Engineer: The problem at this site is one of mixed chemistry. The target offers an exposed β-strand edge whose backbone wants hydrogen-bond partners, greasy and aromatic side chains that want cover, and a scatter of acidic residues that a binder must pair with or avoid. The target is AT-hook motif nuclear-localized protein 1-like isoform X2 from Andrographis paniculata, possibly one domain of it.
Target sequence: MARTKTTHRERTVAPARNLRPTPSGSIEEHILTVNKGEDIFRKIMEVATIEPGVVFVNATGGILSLATICHYGQEWEHSIYEGQLELVSMVGTFAPFKDGVLSGKKGRMNITLLCPDGELLSGRVEGPTIAASAVQIKLSCSSQDEL
The binder is a 75-residue miniprotein.
Starting binder sequence: NSPTVEIEVSKNFKSVEEVKKVVDEILEKMRKFYEKNGLDEEVLKYYEDYFDKILEELKKLPELPRITIRVRYIN

Folding the sequences together gives this model.
């Protein structure tokens, strides 16, 4: 009855042992909660680094206090925005790479933010991106053996 | 009634040292703005690390590209 509320809610309370690597032949979703004051990109990379395969990132909702963006069509642009920024969408992909003996994860994230004055800001995430409220991020993780 | 800050530098820099000097000036202005308005200065550590990485990447280039650094407070 009420004592077993591991309901289908997006929030997970499972301990770290429930984040075991995905067995070959399956795709797993994880909800990463980024708390106020934390850097969203850094928290995502912490998870993406330990996952064996491709990590797809999707987030919507929540408030950021700070974002660092390279606007589309620009290079070597570092635009820092501070304020109450509504997260409209964030989408990214991180894939394993190998370069000689080096290996790891690389990818990019695109973000769209709504400013208090109604202006939309969009581009590639280039640096610090700080949550002003809890932000839930959906990570879809697959094994390289799955395609 | 809210405080605002807007800083924009966009130029063809002659050296990584020139970029570092401008970055240091921008970070100092951000720090003063944060102190005056009671904002969380801990985030500046992220920017120090971020720009250190950018400076290292610039050192690898045969010539410096045009670089834009923008800071905008949105209230």
How does it sit on the target?

Analyst: In two parts. Binder strand 2, roughly T68 to I74, pairs with the target strand running from W76 to E82. Binder helix 2 lies across target residues such as L66, I80, P128 and W76. Structures and verdicts alike come from computation; nobody has measured this binding.

Engineer: Evaluate the first design, V43I with E57R, against the starting binder.

Analyst: It probably outperforms the start, so it becomes the running best. Both positions are on helix 2. V43 packs against target L66, while I43 reaches I130 instead. E57 only packs on target W76; R57 keeps that contact, adds packing and a hydrogen bond to Y72, and forms a salt bridge with E126. A positive side chain plausibly suits this acidic spot better than a negative one, but the mutations come together, so neither earns the credit alone.

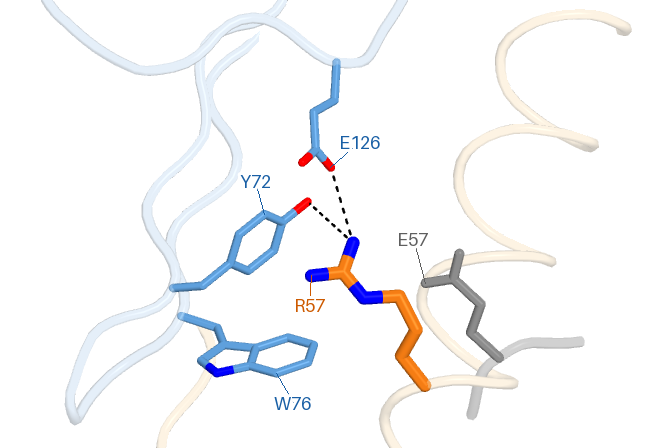
E57R in close-up, with the old side chain in gray, the new one in orange and target residues Y72, W76 and E126 in blue. Dashes in these pictures mark polar contacts in a single prediction; the description keeps to bonds found in a majority of the models.

Engineer: If L61F and R72K go into the running best, is the complex more or less stable?

Analyst: Less stable, by prediction, so the running best stays. Loop residue 61 packs on target W76 as either leucine or phenylalanine. On strand 2, K72 keeps the backbone hydrogen bonds to target I80 and E82 and the packing on Y81, but loses arginine's salt bridge with E119. The contacts don't show whether that loss matters, or which mutation does the harm.

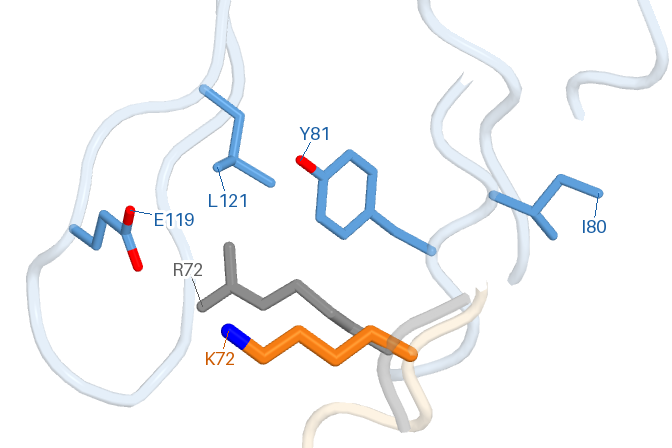
R72K in close-up, with target residues I80, Y81, E119 and L121.

Engineer: Would swapping the running best for the I54E variant improve our hit?

Analyst: No, a large setback is predicted, and the design is dropped. I54 is on helix 2, where it packs on target W76 and H78. E54 still touches H78 but loses W76, and elsewhere binder M30 comes away from target I80. The likely reason is polarity: a charged side chain is a poor replacement for a greasy one against an aromatic ring.

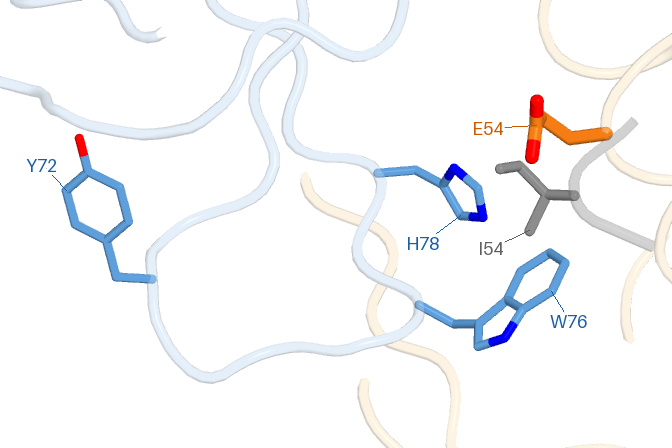
I54E in close-up, with target residues Y72, W76 and H78.

Engineer: A basic question: what do R57K and I74E together do to affinity for the target?

Analyst: They are predicted to reduce it greatly, so the running best is unchanged. K57 keeps its packing on target W76 and the salt bridge with E126, but loses Y72. On strand 2, I74 packs on target Y81, L85, C115 and P116. E74 gives up all of that packing, keeps only the backbone hydrogen bond to E82, and sits near D117, another negative charge. An acid looks badly placed there, though this pair can't prove that it is the main cause.

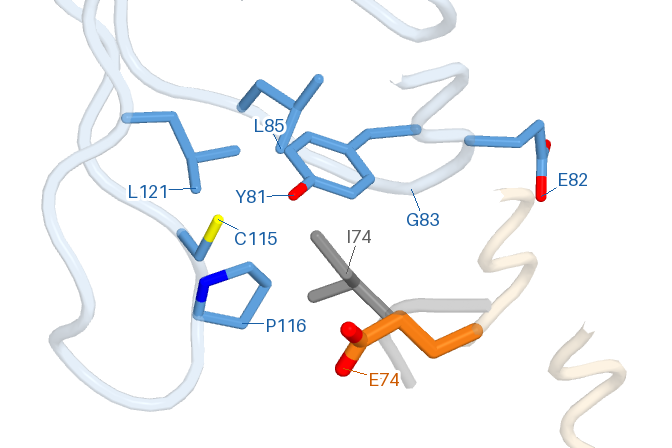
I74E in close-up, with target residues Y81, E82, G83, L85, C115, P116 and L121.

Engineer: Does R72I reduce the binder's affinity for the target?

Analyst: No, predicted affinity seems to increase, and this becomes the new running best. I72 keeps the strand's backbone hydrogen bonds to target I80 and E82 and still packs on Y81. It loses the salt bridge with E119, as K72 did, so that salt bridge can't be essential. An apolar side chain may simply suit the ring of Y81 better than a charged one.

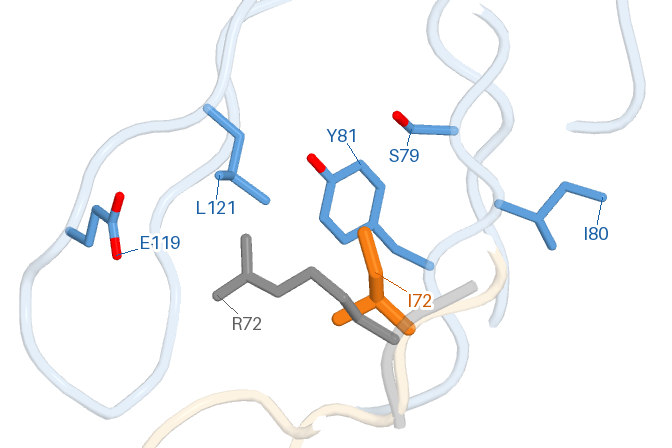
R72I in close-up, with target residues S79, I80, Y81, E119 and L121.

Engineer: Evaluate I54V against this new running best.

Analyst: It probably underperforms by a wide margin, and it isn't kept. In the running best, I54 packs on target Y72, W76 and H78. V54 holds W76 and H78 but loses Y72. Nearby, binder R57 also loses its packing and hydrogen bond to Y72. Valine is smaller than isoleucine, so it probably fills this aromatic pocket less well.

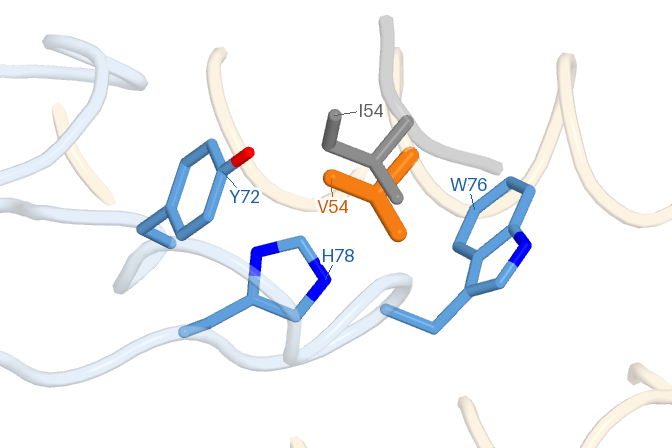
I54V in close-up, with target residues Y72, W76 and H78.

Engineer: With Y46Q in the binder, is the complex more or less stable?

Analyst: Less stable, according to the prediction, so the running best holds. Y46, on helix 2, packs on target D39, R42 and P128; Q46 keeps only D39. Further away, R57 loses its packing on target Y72 and comes near R124, a like charge, while binder T68 loses its hydrogen bond to target E75. The contacts don't settle which of these losses counts.

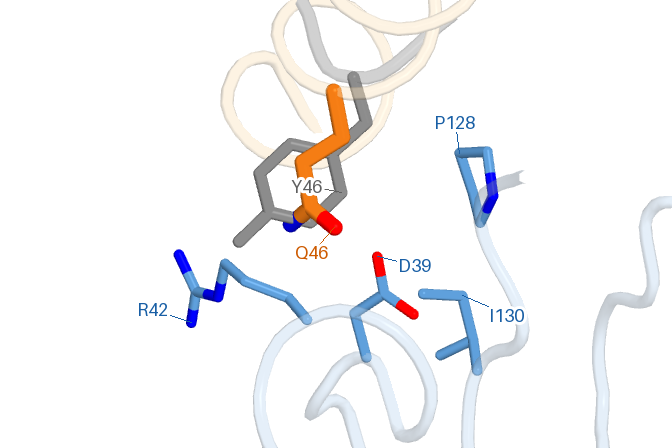
Y46Q in close-up, with target residues D39, R42, P128 and I130.

Engineer: Would the variant with L58R and T68F be a better hit than the running best?

Analyst: No, it is predicted to be a large setback and goes no further. L58, on helix 2, packs on target W76. T68, on strand 2, pairs through its backbone with W76 and H78, hydrogen-bonds to E75 and packs on E77. With both mutations the model finds no reliable placement for the binder, so there are no new contacts to compare. A charge against W76 and a bulky ring in the paired strand are both plausible culprits, and this design can't separate them.

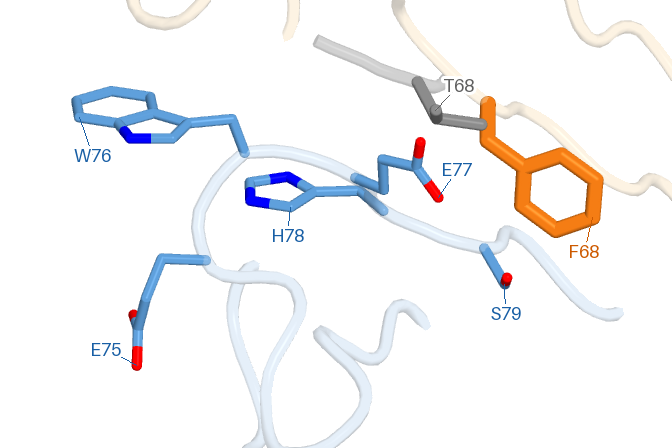
T68F in close-up, with target residues E75, W76, E77, H78 and S79.

Engineer: And what do I54L and R70V do to affinity?

Analyst: Together they are predicted to lower it sharply, so the running best stays. I54 covers target Y72, W76 and H78. R70, on strand 2, forms a salt bridge with E77, packs on S79 and pairs through its backbone with H78 and I80. Again the predicted pose is too uncertain to read. Valine can't replace arginine's charge opposite E77, but how much of the drop belongs to either mutation is unknown.

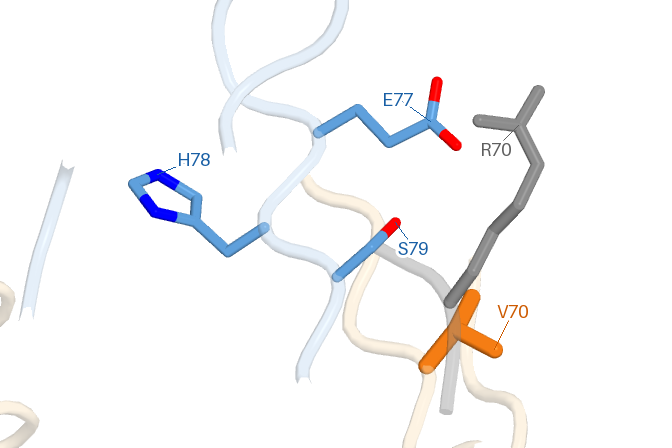
R70V in close-up, with target residues E77, H78 and S79.

Engineer: Do M30Y and Y50H reduce the binder's affinity for the target?

Analyst: Yes, predicted affinity seems to fall a long way, and the design is set aside. On helix 1, Y30 keeps M30's packing on target I80 and adds P128. On helix 2, Y50 packs on target T68, E126, G127 and P128 and hydrogen-bonds to H78. H50 swaps all of that for packing on F41 and a hydrogen bond to the backbone of E126. Losing the large tyrosine ring is the likelier problem, though the two mutations aren't tested apart.

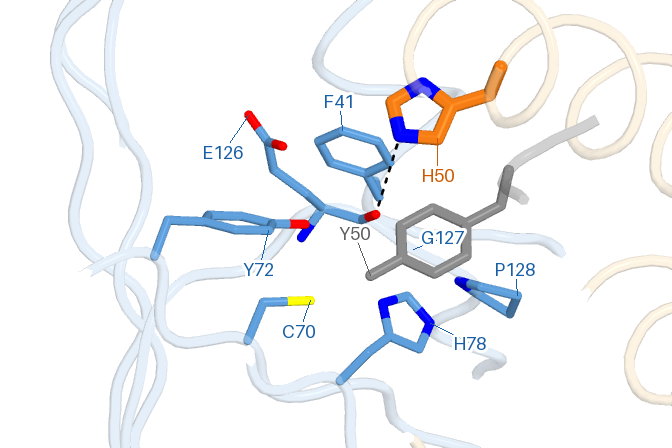
Y50H in close-up, with target residues F41, C70, Y72, H78, E126, G127 and P128.

Engineer: Evaluate N1L with I54V against the running best.

Analyst: It probably underperforms badly, so nothing changes. Residue 1, in a terminal loop, makes only marginal contact with target D117 in either form. V54 again loses Y72, and R57 loses both its contacts with Y72 and its salt bridge with E126. I54V alone already has a large predicted cost, so it is enough to account for this result, and N1L shows no sign of offsetting it.

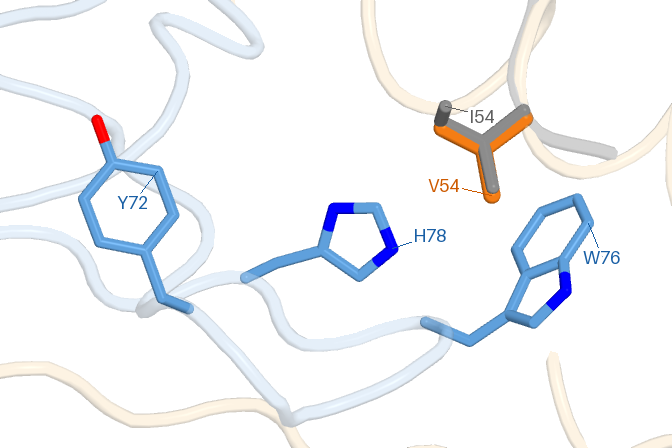
I54V, here alongside N1L, in close-up with target residues Y72, W76 and H78.

Engineer: If R57E and I72R go in, is the complex more or less stable?

Analyst: Much less stable, by prediction, and the running best remains. E57 keeps target W76 but loses Y72 and the salt bridge with E126. R72 regains its salt bridge with E119 while keeping its backbone hydrogen bonds and Y81. So the recovered salt bridge doesn't rescue the design. A negative charge at 57 probably suits nearby E126 poorly, but the mutations share the blame.

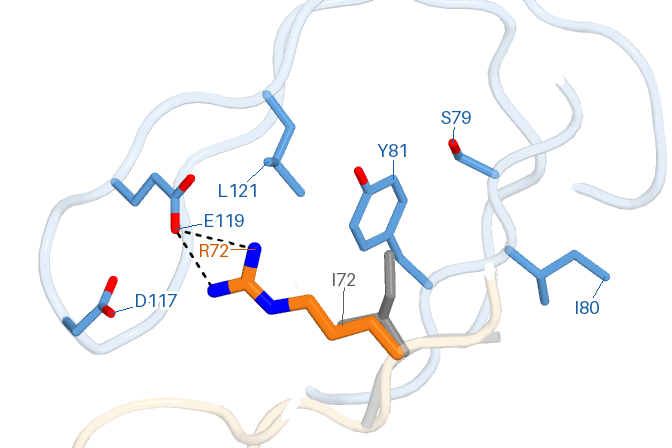
I72R in close-up, with target residues S79, I80, Y81, D117, E119 and L121.

Engineer: Would swapping to the variant with L61V and I67V improve our hit?

Analyst: No, a setback is predicted, and the running best is kept. V61 still packs on target W76. On strand 2, I67 lightly touches W76 and H78, and V67 touches only W76. R57 also loses its contacts with Y72, and loop residue R66 loses its packing on E75. Both replacements are smaller, which may loosen the cover over W76, but the pair doesn't show which matters.

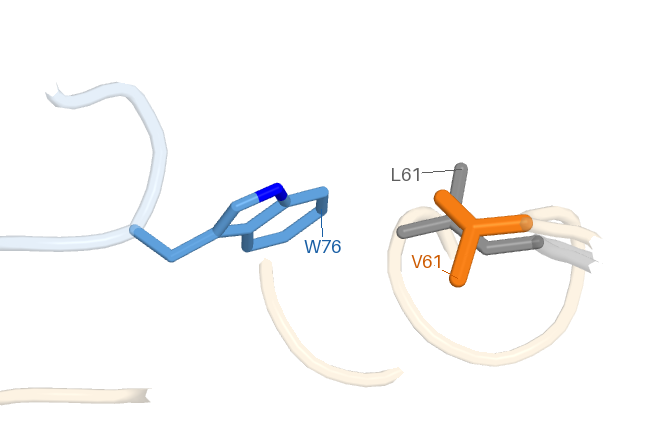
L61V in close-up, with target residue W76.

Engineer: What does I74V do to affinity for the target?

Analyst: It is predicted to reduce it greatly, so it isn't adopted. I74 packs on target Y81, E82, L85 and P116. V74 keeps L85, P116 and the backbone hydrogen bond to E82, but trades Y81 and E82 packing for G83. R57 also loses Y72 and E126, some way off. The smaller side chain probably covers this greasy patch less completely.

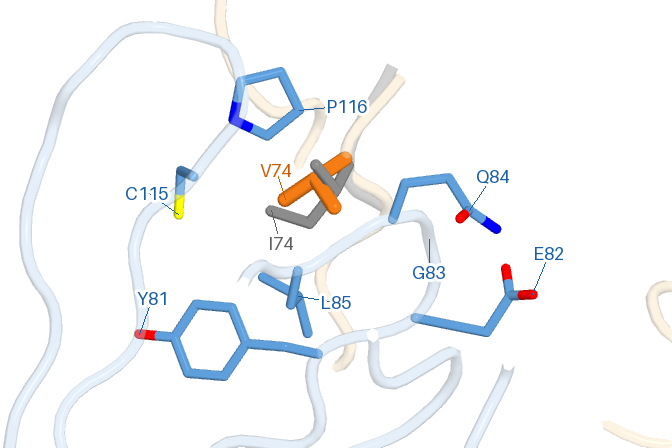
I74V in close-up, with target residues Y81, E82, G83, Q84, L85, C115 and P116.

Engineer: Do F33N and Y46Q reduce the binder's affinity?

Analyst: No, predicted affinity seems steady, and without a gain the running best stays. F33, on helix 1, only grazes target E82, and N33 has no lasting contact. Q46 again keeps D39 and loses R42 and P128, while binder E42 gains a salt bridge with target R42. Y46Q alone is predicted to be worse, so F33N may offset it, or the cost at 46 may be small. The contacts don't decide.

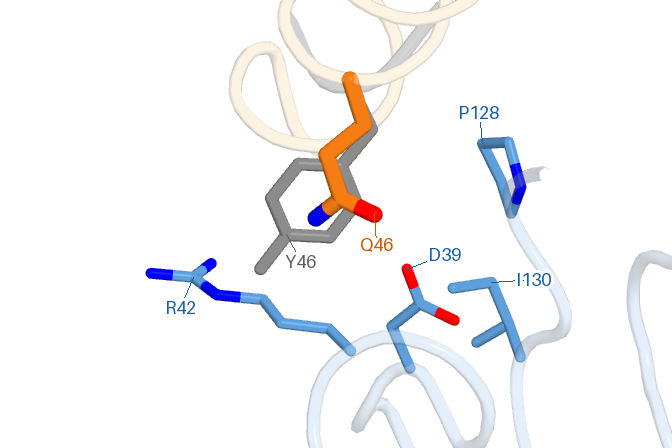
Y46Q, here alongside F33N, in close-up with target residues D39, R42, P128 and I130.

Engineer: Evaluate Y46L against the running best.

Analyst: It probably matches it, so there is no reason to switch. L46 keeps the packing on target D39 and P128 and loses R42, while I43 loses I130. Leucine is apolar and still covers P128, which may be enough here.

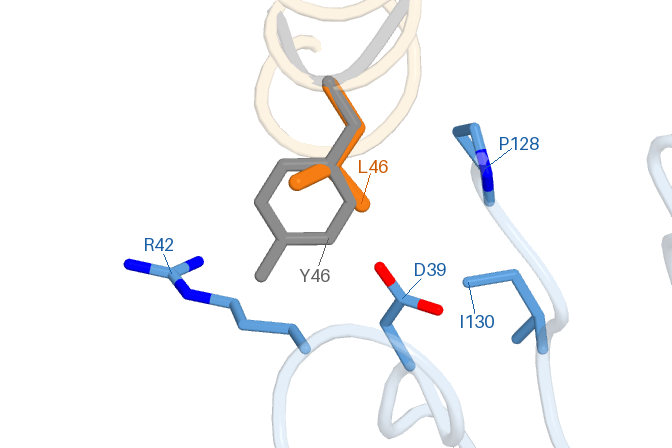
Y46L in close-up, with target residues D39, R42, P128 and I130.

Engineer: With L58V in place, is the complex more or less stable?

Analyst: Much less stable, by prediction, and the running best stands. V58 still packs on target W76, and R57 gains a salt bridge with E75. Against that, F51 loses I80, I43 loses I130, and R57 loses its hydrogen bond to Y72. Valine is smaller than leucine, so it probably covers W76 less fully.

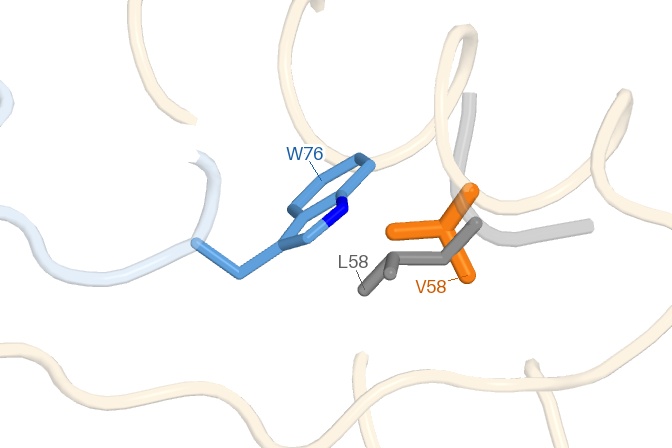
L58V in close-up, with target residue W76.

Engineer: Which design is the overall best?

Analyst: The one carrying V43I, E57R and R72I, predicted to be far better than the start.
Final binder sequence: NSPTVEIEVSKNFKSVEEVKKVVDEILEKMRKFYEKNGLDEEILKYYEDYFDKILERLKKLPELPRITIRVIYIN

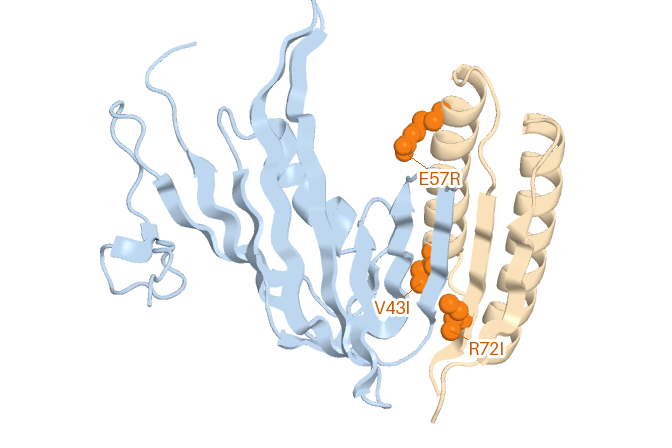
The whole final complex, with the target in pale blue, the binder in pale orange and the side chains that differ from the start as orange spheres.

Engineer: So what does this target want from a binder?

Analyst: The predictions favor a paired strand with a well-packed helix beside it. On the helix, position 54 needs isoleucine against target Y72, W76 and H78: valine and glutamate both cost a lot, and leucine was seen only alongside R70V. Position 58 wants leucine over W76, not valine. Position 57 seems to favor arginine, near Y72 and E126, though it never changes alone. Tyrosine at 50 looks valuable, with the same caution. Position 46 is more forgiving: leucine matches tyrosine, and glutamine gives mixed results.

On the strand, 74 wants isoleucine's full size, since valine falls well short, and an acid near D117 looks unwise. Position 72 favors isoleucine over arginine, even at the cost of a salt bridge. R70, opposite E77, is best kept, though its own contribution is untested. The broad lesson is to fill the greasy patches completely, keep the backbone pairing, and not assume that an extra salt bridge will pay for itself.